The target was a GIY-YIG nuclease family protein from Lactobacillaceae.

Target sequence: MPTFDLKEPIIYKTDYNVETAGQLDNKIREKYVQDQEKRMLLTEYPTVYVINDPIDKKESQYTVYVGETNDIQRRTLQHLDADPKKRDDFFNFKNSKNVSMYVIGHEHFNKSMTLDIENRLMQYLSSVPAVKHLNNRRHNDQNKYYDSTEFDALFDQIWKKLGRNNKRLFPAL

Starting binder, a 114-residue nanobody: QVQLVETGGGLVQPGGSLRLSCTASGFTVEDQSMTWYRQAPGKQRELVAVIMKGGGTINYTDSVRGRFTISRDNTKNMVYLQMNSLKPEDTAVYYCNVLTEDSWGQGTQVTVSS

The predicted pose of the binder on its target:
């Protein structure tokens, strides 16, 4: 299979709580002060995100939420603002001390691409033994993405890079 | 129907102060997390301040921390942004919104110029 000349996906990991969410754009810009492209791709462009909460002390089992957004800071604040009793597609993460979030960016992301990445992440995570709870991935919005070799290569890079951060949550499959 | 009207913008010299007001109708501001955003020419809209519902956490973007104060008056159903020590970089259209709402009004223009 020919190697695509794709830039590596950008993955930003952060704690998930109201204080850090309110500072999310500021902290991303501070971390990448010398890299305007990374700042823009994470704060001003479509992203995919993975919220995860280890349920046990060994961090061997997780509750996970996968989503996509054009504004990661606002979306994260909206998640933290939601009433779990009224939004059963949102897990109640705000009372846990160990909730974190991965924010994934790439120059090829757009609304169509982020939906497809989101869906494949959910498919992969549904096969991961450590994932005990995952948000519902059923939508009526159907997109077929048949530029399949480029998409597959990008997704493989995303999954591999996530695995470097957490092999239990994102194992080789 | 949710409606929010921003007022209080204007022309002010550097170092000056302005208080922006946001009048809400169709909902109770006490029950919502409320935001101020701003958009300068040629830039994307950015979060300035947020006050979370239920007497919750207040956050500011770093460029305004210590100079701006978000508050609400539940008896008048209003949200405020007190802006002190204004700089030319604060020049923008300022928008008030509910955190969960994706539509935007016209905003109020703030211009900081000598």
């Amino acid at each position: 299979m020919p190697t695509f000349d794709l830039k590596e996906p950008i993955i930003y990991k952060t704690d998930y709580n109201v204080e850090t969410a309110g500072q999310l754009d500021n902290k991303i810009r501070e971390k990448y002060v010398q890299d305007q492209e990374k700042r823009m791709l994470l704060t001003e462009y479509p992203t995919v995100y993975v919220i995860n909460d280890p349920i046990d002390k060994k961090e061997s089992q997780y509750t996970v939420y996968v989503g996509e957004t054009n504004d990661i800071q606002r979306r994260t604040l909206q998640h933290l603002d939601a009433d779990p009793k009224k939004r059963d597609d949102f897990f109640n993460f705000k009372n846990s001390k160990n909730v974190s979030m991965y924010v994934i960016g790439h120059e090829h992301f757009n609304k169509s691409m982020t939906l497809d990445i989101e869906n494949r992440l959910m498919q992969y995570l549904s096969s991961v033994p450590a994932v005990k709870h995952l948000n519902n991935r059923r939508h009526n919005d159907q997109n077929k993405y048949y530029d399949s070799t480029e998409f597959d290569a990008l997704f493989d890079q995303i999954w591999k890079k996530l695995g470097r951060n957490n092999k239990r949550l994102f194992p080789a499959l | 129907q949710v409606q929010l009207v921003e007022t209080g913008g204007g022309l002010v010299q550097p170092g000056g102060s302005l208080r922006l007001s946001c009048t809400a109708s169709g909902f109770t501001v006490e029950d919502q997390s409320m935001t101020w955003y701003r958009q300068a020419p040629g830039k994307q809209r950015e979060l300035v301040a947020v006050i979370m519902k239920g007497g919750g956490t207040i956050n500011y973007t770093d460029s305004v921390r210590g100079r701006f104060t978000i508050s609400r008056d539940n008896t008048k159903n209003m949200v405020y942004l007190q802006m002190n020590s204004l700089k030319p970089e604060d020049t923008a259209v300022y928008y008030c919104n509910v955190l969960t709402e994706d539509s935007w009004g016209q905003g109020t223009q703030v211009t900081v110029s000598s």

The site was mostly helical, with target V18, E19, G22 and Q23 in one stretch and R74, L77, Q78 and D81 in another. Numbering is sequential along each chain and follows no antibody scheme. All structures and binding effects described here were computed, and none was measured in a laboratory. Each step mutated the incumbent, the best design up to that point, and was judged against it.

Step 1 made M52->L in CDR2, where methionine lay against target V18 and D81. In the prediction, this rendered the binder less sticky. Leucine kept V18 but lost D81, suggesting that the shorter, branched side chain could not span both, although contacts elsewhere also shifted. The starting design remained the incumbent.

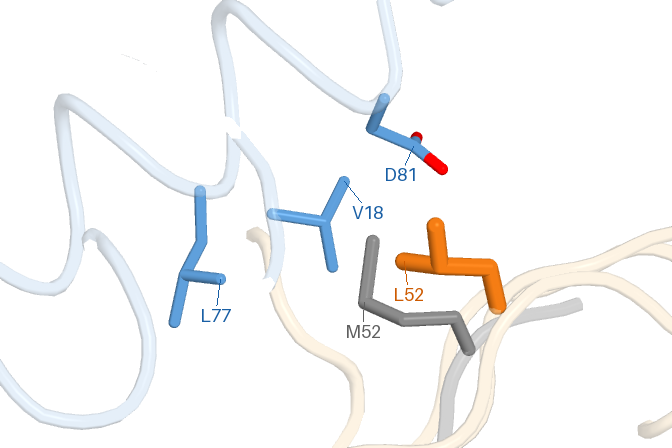
M52->L with target V18, L77 and D81, showing the old side chain in gray, the new one in orange and target residues in blue. In every panel, a dashed line is a polar contact in that particular model; the text goes by what most predictions agree on, which may be fewer bonds.

Step 2 made Q32->R in CDR1, where glutamine had no steady contact with the target. The variant was predicted to bind better and became the incumbent. Arginine found no steady partner either, and binder D102 lost its salt bridge to target R74, so the contacts did not explain the gain.

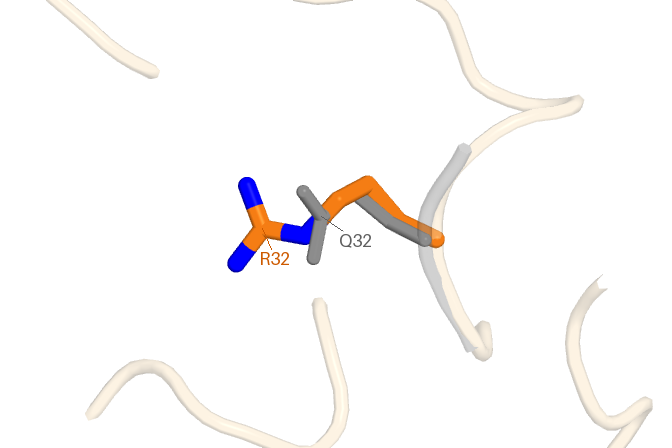
Q32->R, with no target residue near enough to draw.

Step 3 tried M52->Q, replacing a methionine that now rested on target D81. The modelled complex showed greatly impaired binding, and methionine stayed. Glutamine only grazed target V18 and L77, and binder T57 came away from V18. A polar amide was probably a poor substitute for the nonpolar thioether, despite similar reach.

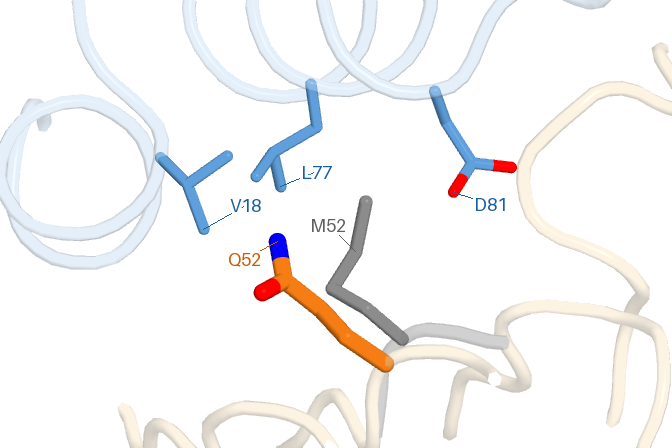
M52->Q with target V18, L77 and D81.

Step 4 made D31->T at a CDR1 position with no lasting target contact. The binder was predicted to hold the target about as before, and the incumbent stood. Threonine also stayed clear of the target, so the lost charge seemed to matter little.

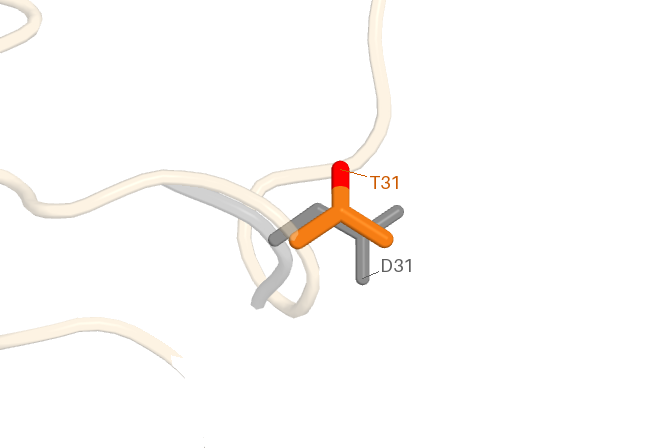
D31->T, with no target residue close enough to show.

Step 5 made T100->Y in CDR3, where threonine brushed target R74, Q78 and D81. This was a computed loss for binding and was dropped. Tyrosine packed against target Q78, D81, D83 and K86 and hydrogen-bonded to the Q78 backbone. However, binder Y37 lost its hydrogen bond to target R74, and contacts around binder N59 and D62 rearranged. Accommodating the ring may have cost more than its contacts returned.

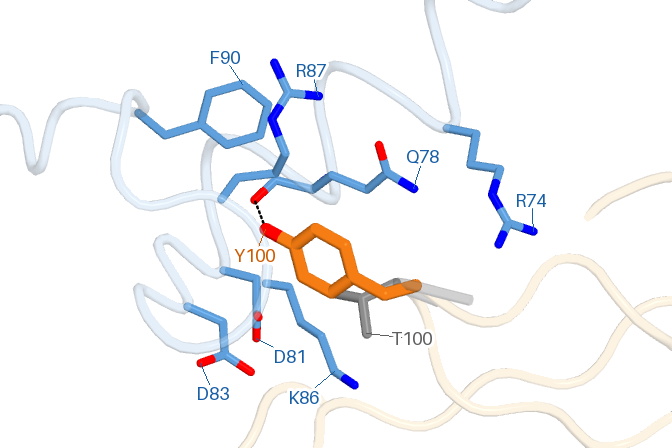
T100->Y with target R74, Q78, D81, D83, K86, R87 and F90.

Step 6 made D102->T in CDR3, where aspartate was only in light contact with target R74. The mutation left the modelled binder far less sticky and was discarded. Threonine touched R74 just as lightly, but binder Y37 and W104 lost their contacts with that arginine, and binder R65 lost its hydrogen bond to target Q23. The negative charge may have helped position R74 even without a steady salt bridge.

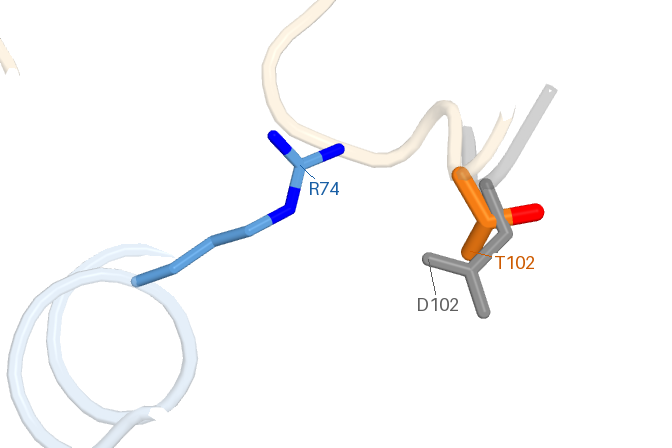
D102->T with target R74.

Step 7 tried T100->V, swapping a hydroxyl for a methyl on the residue that skimmed target R74, Q78 and D81. The variant was expected to bind worse, so threonine stayed. Valine made the same faint contacts, which left the result unexplained. Taken with tyrosine, it hinted that the position suited something both small and polar.

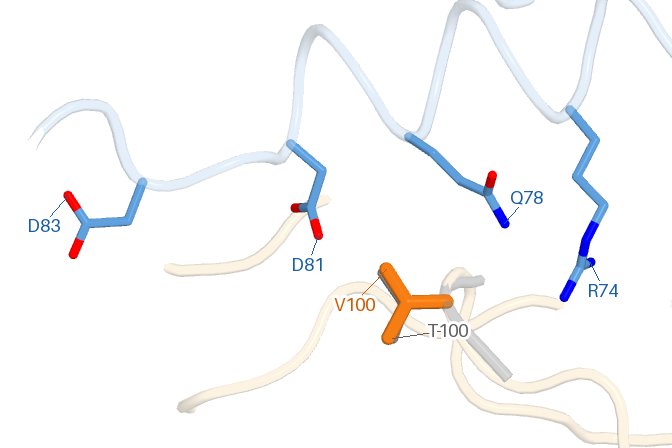
T100->V with target R74, Q78, D81 and D83.

Step 8 made N59->M in CDR2, where asparagine sat against target G22. The complex showed improved binding in the prediction, and the mutation joined R32 in the incumbent. Methionine spread across target V18, E19 and G22. Binder L47 also reached G22 and binder K53 formed a salt bridge with target D81, though contacts with target N26 were lost. Glycine leaves a helix surface exposed, and a long nonpolar side chain probably covered it better.

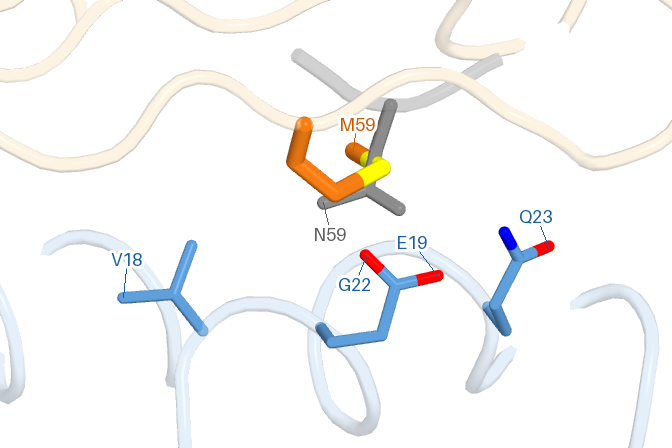
N59->M with target V18, E19, G22 and Q23.

Step 9 tried M52->Q on this new incumbent, in which M52 contacted target V18 and D81. With glutamine in place, the binder was predicted to hold more loosely, and the mutation was set aside. Glutamine scarcely met either residue, and binder M59 slipped off V18, again pointing to a need for nonpolar packing.

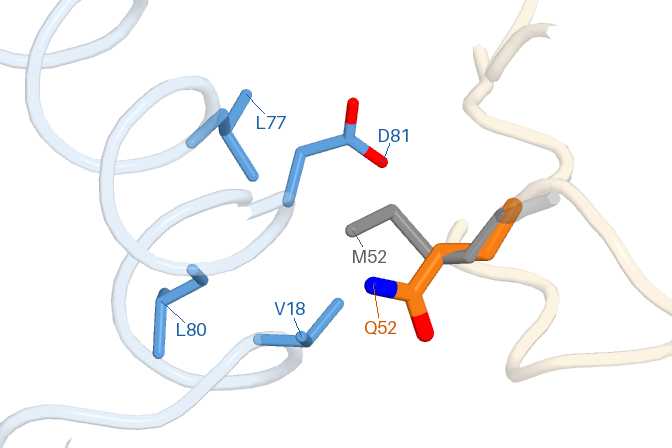
M52->Q with target V18, L77, L80 and D81.

Step 10 made M52->N at the same contact with target V18 and D81. This was a large predicted loss, and M52 was retained. The variant could not be placed on the target with confidence, so there were no contacts to interpret. Asparagine plausibly combined the short reach of leucine with the polarity of glutamine.

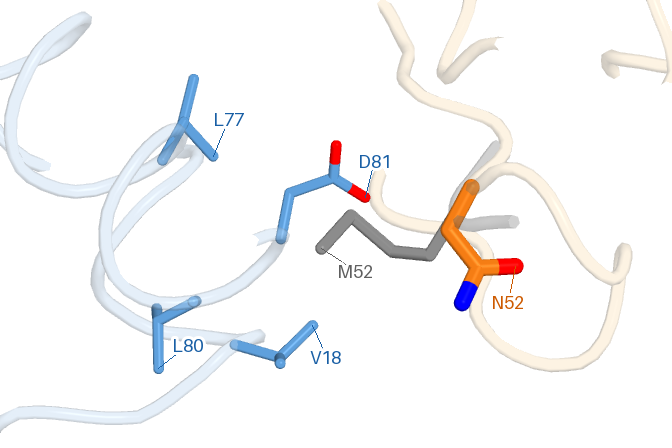
M52->N with target V18, L77, L80 and D81.

Step 11 made V50->L in CDR2, where valine just reached target L77. This rendered the modelled binder stickier and was carried forward. Leucine lightly touched both V18 and L77 of the target, while binder Y37 lost its bond to target R74 and binder M59 left V18. The extra carbon may have filled space near these nonpolar residues, but such faint contacts were thin evidence.

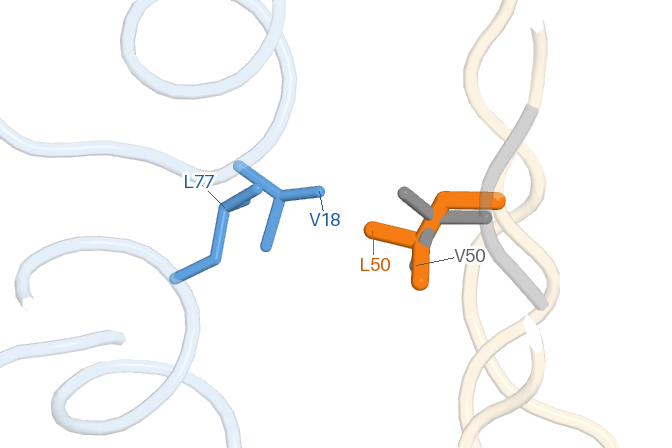
V50->L with target V18 and L77.

Step 12 made V98->W in CDR3, where the valine backbone hydrogen-bonded to target R74. The variant was computed to bind worse and was not kept. Tryptophan had no stable target contact, the backbone of binder T100 bonded to R74 instead, and binder L99 lost its hold on target Q78. The bulky ring probably shifted the loop.

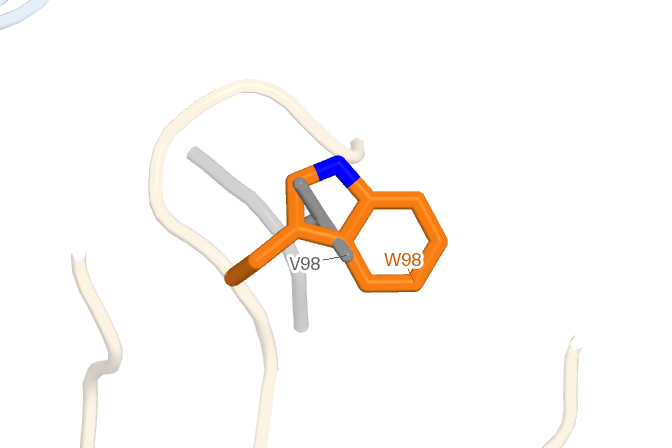
V98->W, with no target residue within drawing range.

Step 13 made L99->D in CDR3. Leucine packed against target L77, Q78 and D81, and its backbone hydrogen-bonded to R74 and Q78. Predicted binding was severely impaired, and the incumbent stood. No reliable arrangement of the complex emerged. The likely cause was the removal of nonpolar packing together with a new negative charge beside target D81.

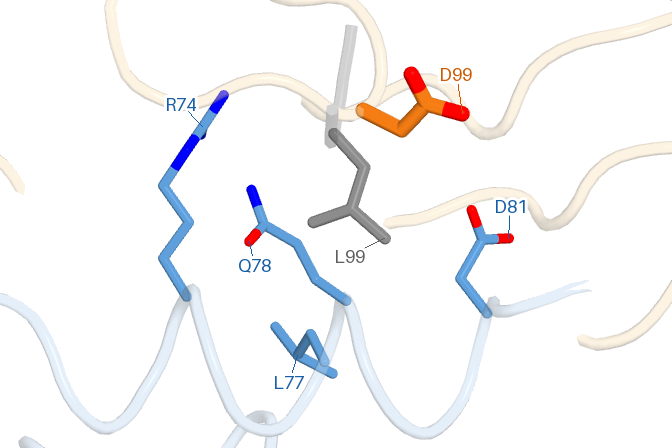
L99->D laid onto the earlier design's pose, with target R74, L77, Q78 and D81.

Step 14 tried T100->Y with binder L50 and M59 now present, and threonine still grazing target R74, Q78 and D81. The binder was predicted to hold far more loosely, so T100 remained. Tyrosine packed against Q78 and D81 and hydrogen-bonded to D81 and, through its backbone, to R74. Farther away, binder Q44 left target E44, and binder Y60 and D62 lost hydrogen bonds to target Q23. Local gains again seemed to come at the framework's expense.

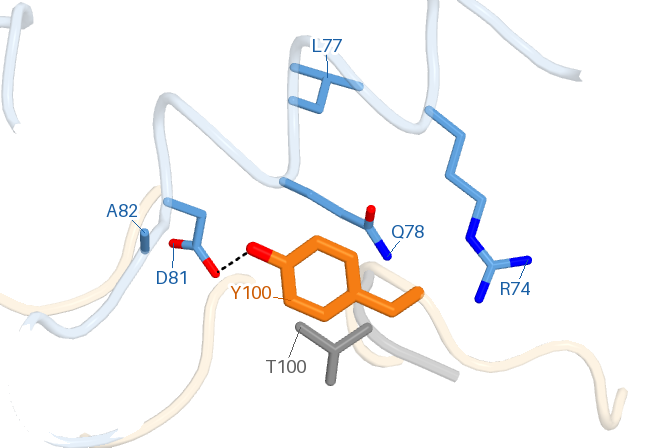
T100->Y with target R74, L77, Q78, D81 and A82.

Step 15 made M59->N, restoring the starting residue where methionine lay on target E19 and G22. This was a predicted loss for binding, and methionine stayed. Asparagine hydrogen-bonded to target Q23 and the backbone of V18 and E19, while binder D62 lost a bond to Q23. As in step 8, nonpolar cover appeared to be worth more here than polar bonds, which must compete with water.

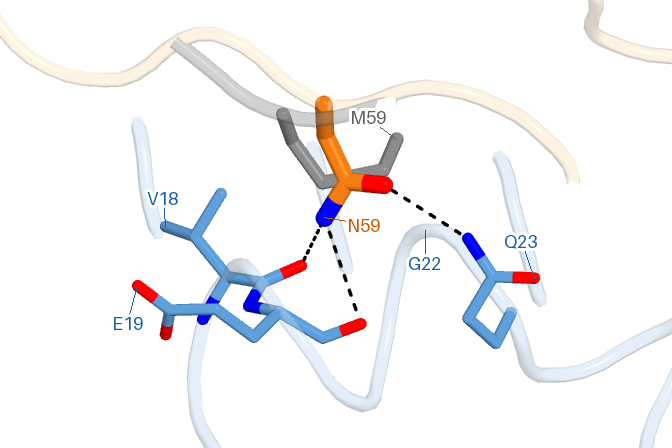
M59->N with target V18, E19, G22 and Q23.

The best design was Q32->R + V50->L + N59->M. It was predicted to bind far better than the start, and its interface was modelled with confidence.

Final sequence: QVQLVETGGGLVQPGGSLRLSCTASGFTVEDRSMTWYRQAPGKQRELVALIMKGGGTIMYTDSVRGRFTISRDNTKNMVYLQMNSLKPEDTAVYYCNVLTEDSWGQGTQVTVSS

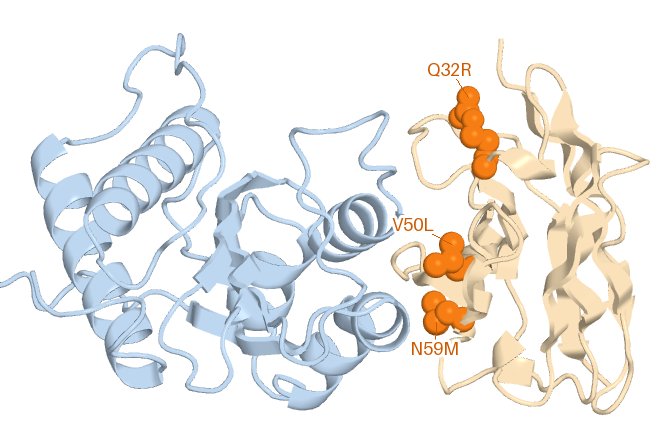
The whole final complex, with the target in pale blue, the binder in pale orange and the side chains changed by Q32->R + V50->L + N59->M as orange spheres.

The predictions favored nonpolar side chains at the center of the interface: methionine at binder position 52 across target V18 and D81, methionine at 59 over E19 and G22, leucine at 50 near V18 and L77, and leucine at 99 against L77, Q78 and D81. Polar contacts surrounded them. Binder S33 and K53 held target D81, binder N97 and the CDR3 backbone held target R74, and framework Y60, D62 and R65 engaged target E19, Q23 and K27 between them. The predictions also preferred binder R32, T100 and D102, although these touched the target little or not at all.

They disfavored shorter or polar replacements at binder position 52, asparagine at 59, aspartate at 99, threonine at 102, valine at 100, and large aromatics at 98 or 100, even where the new side chain made more contacts of its own.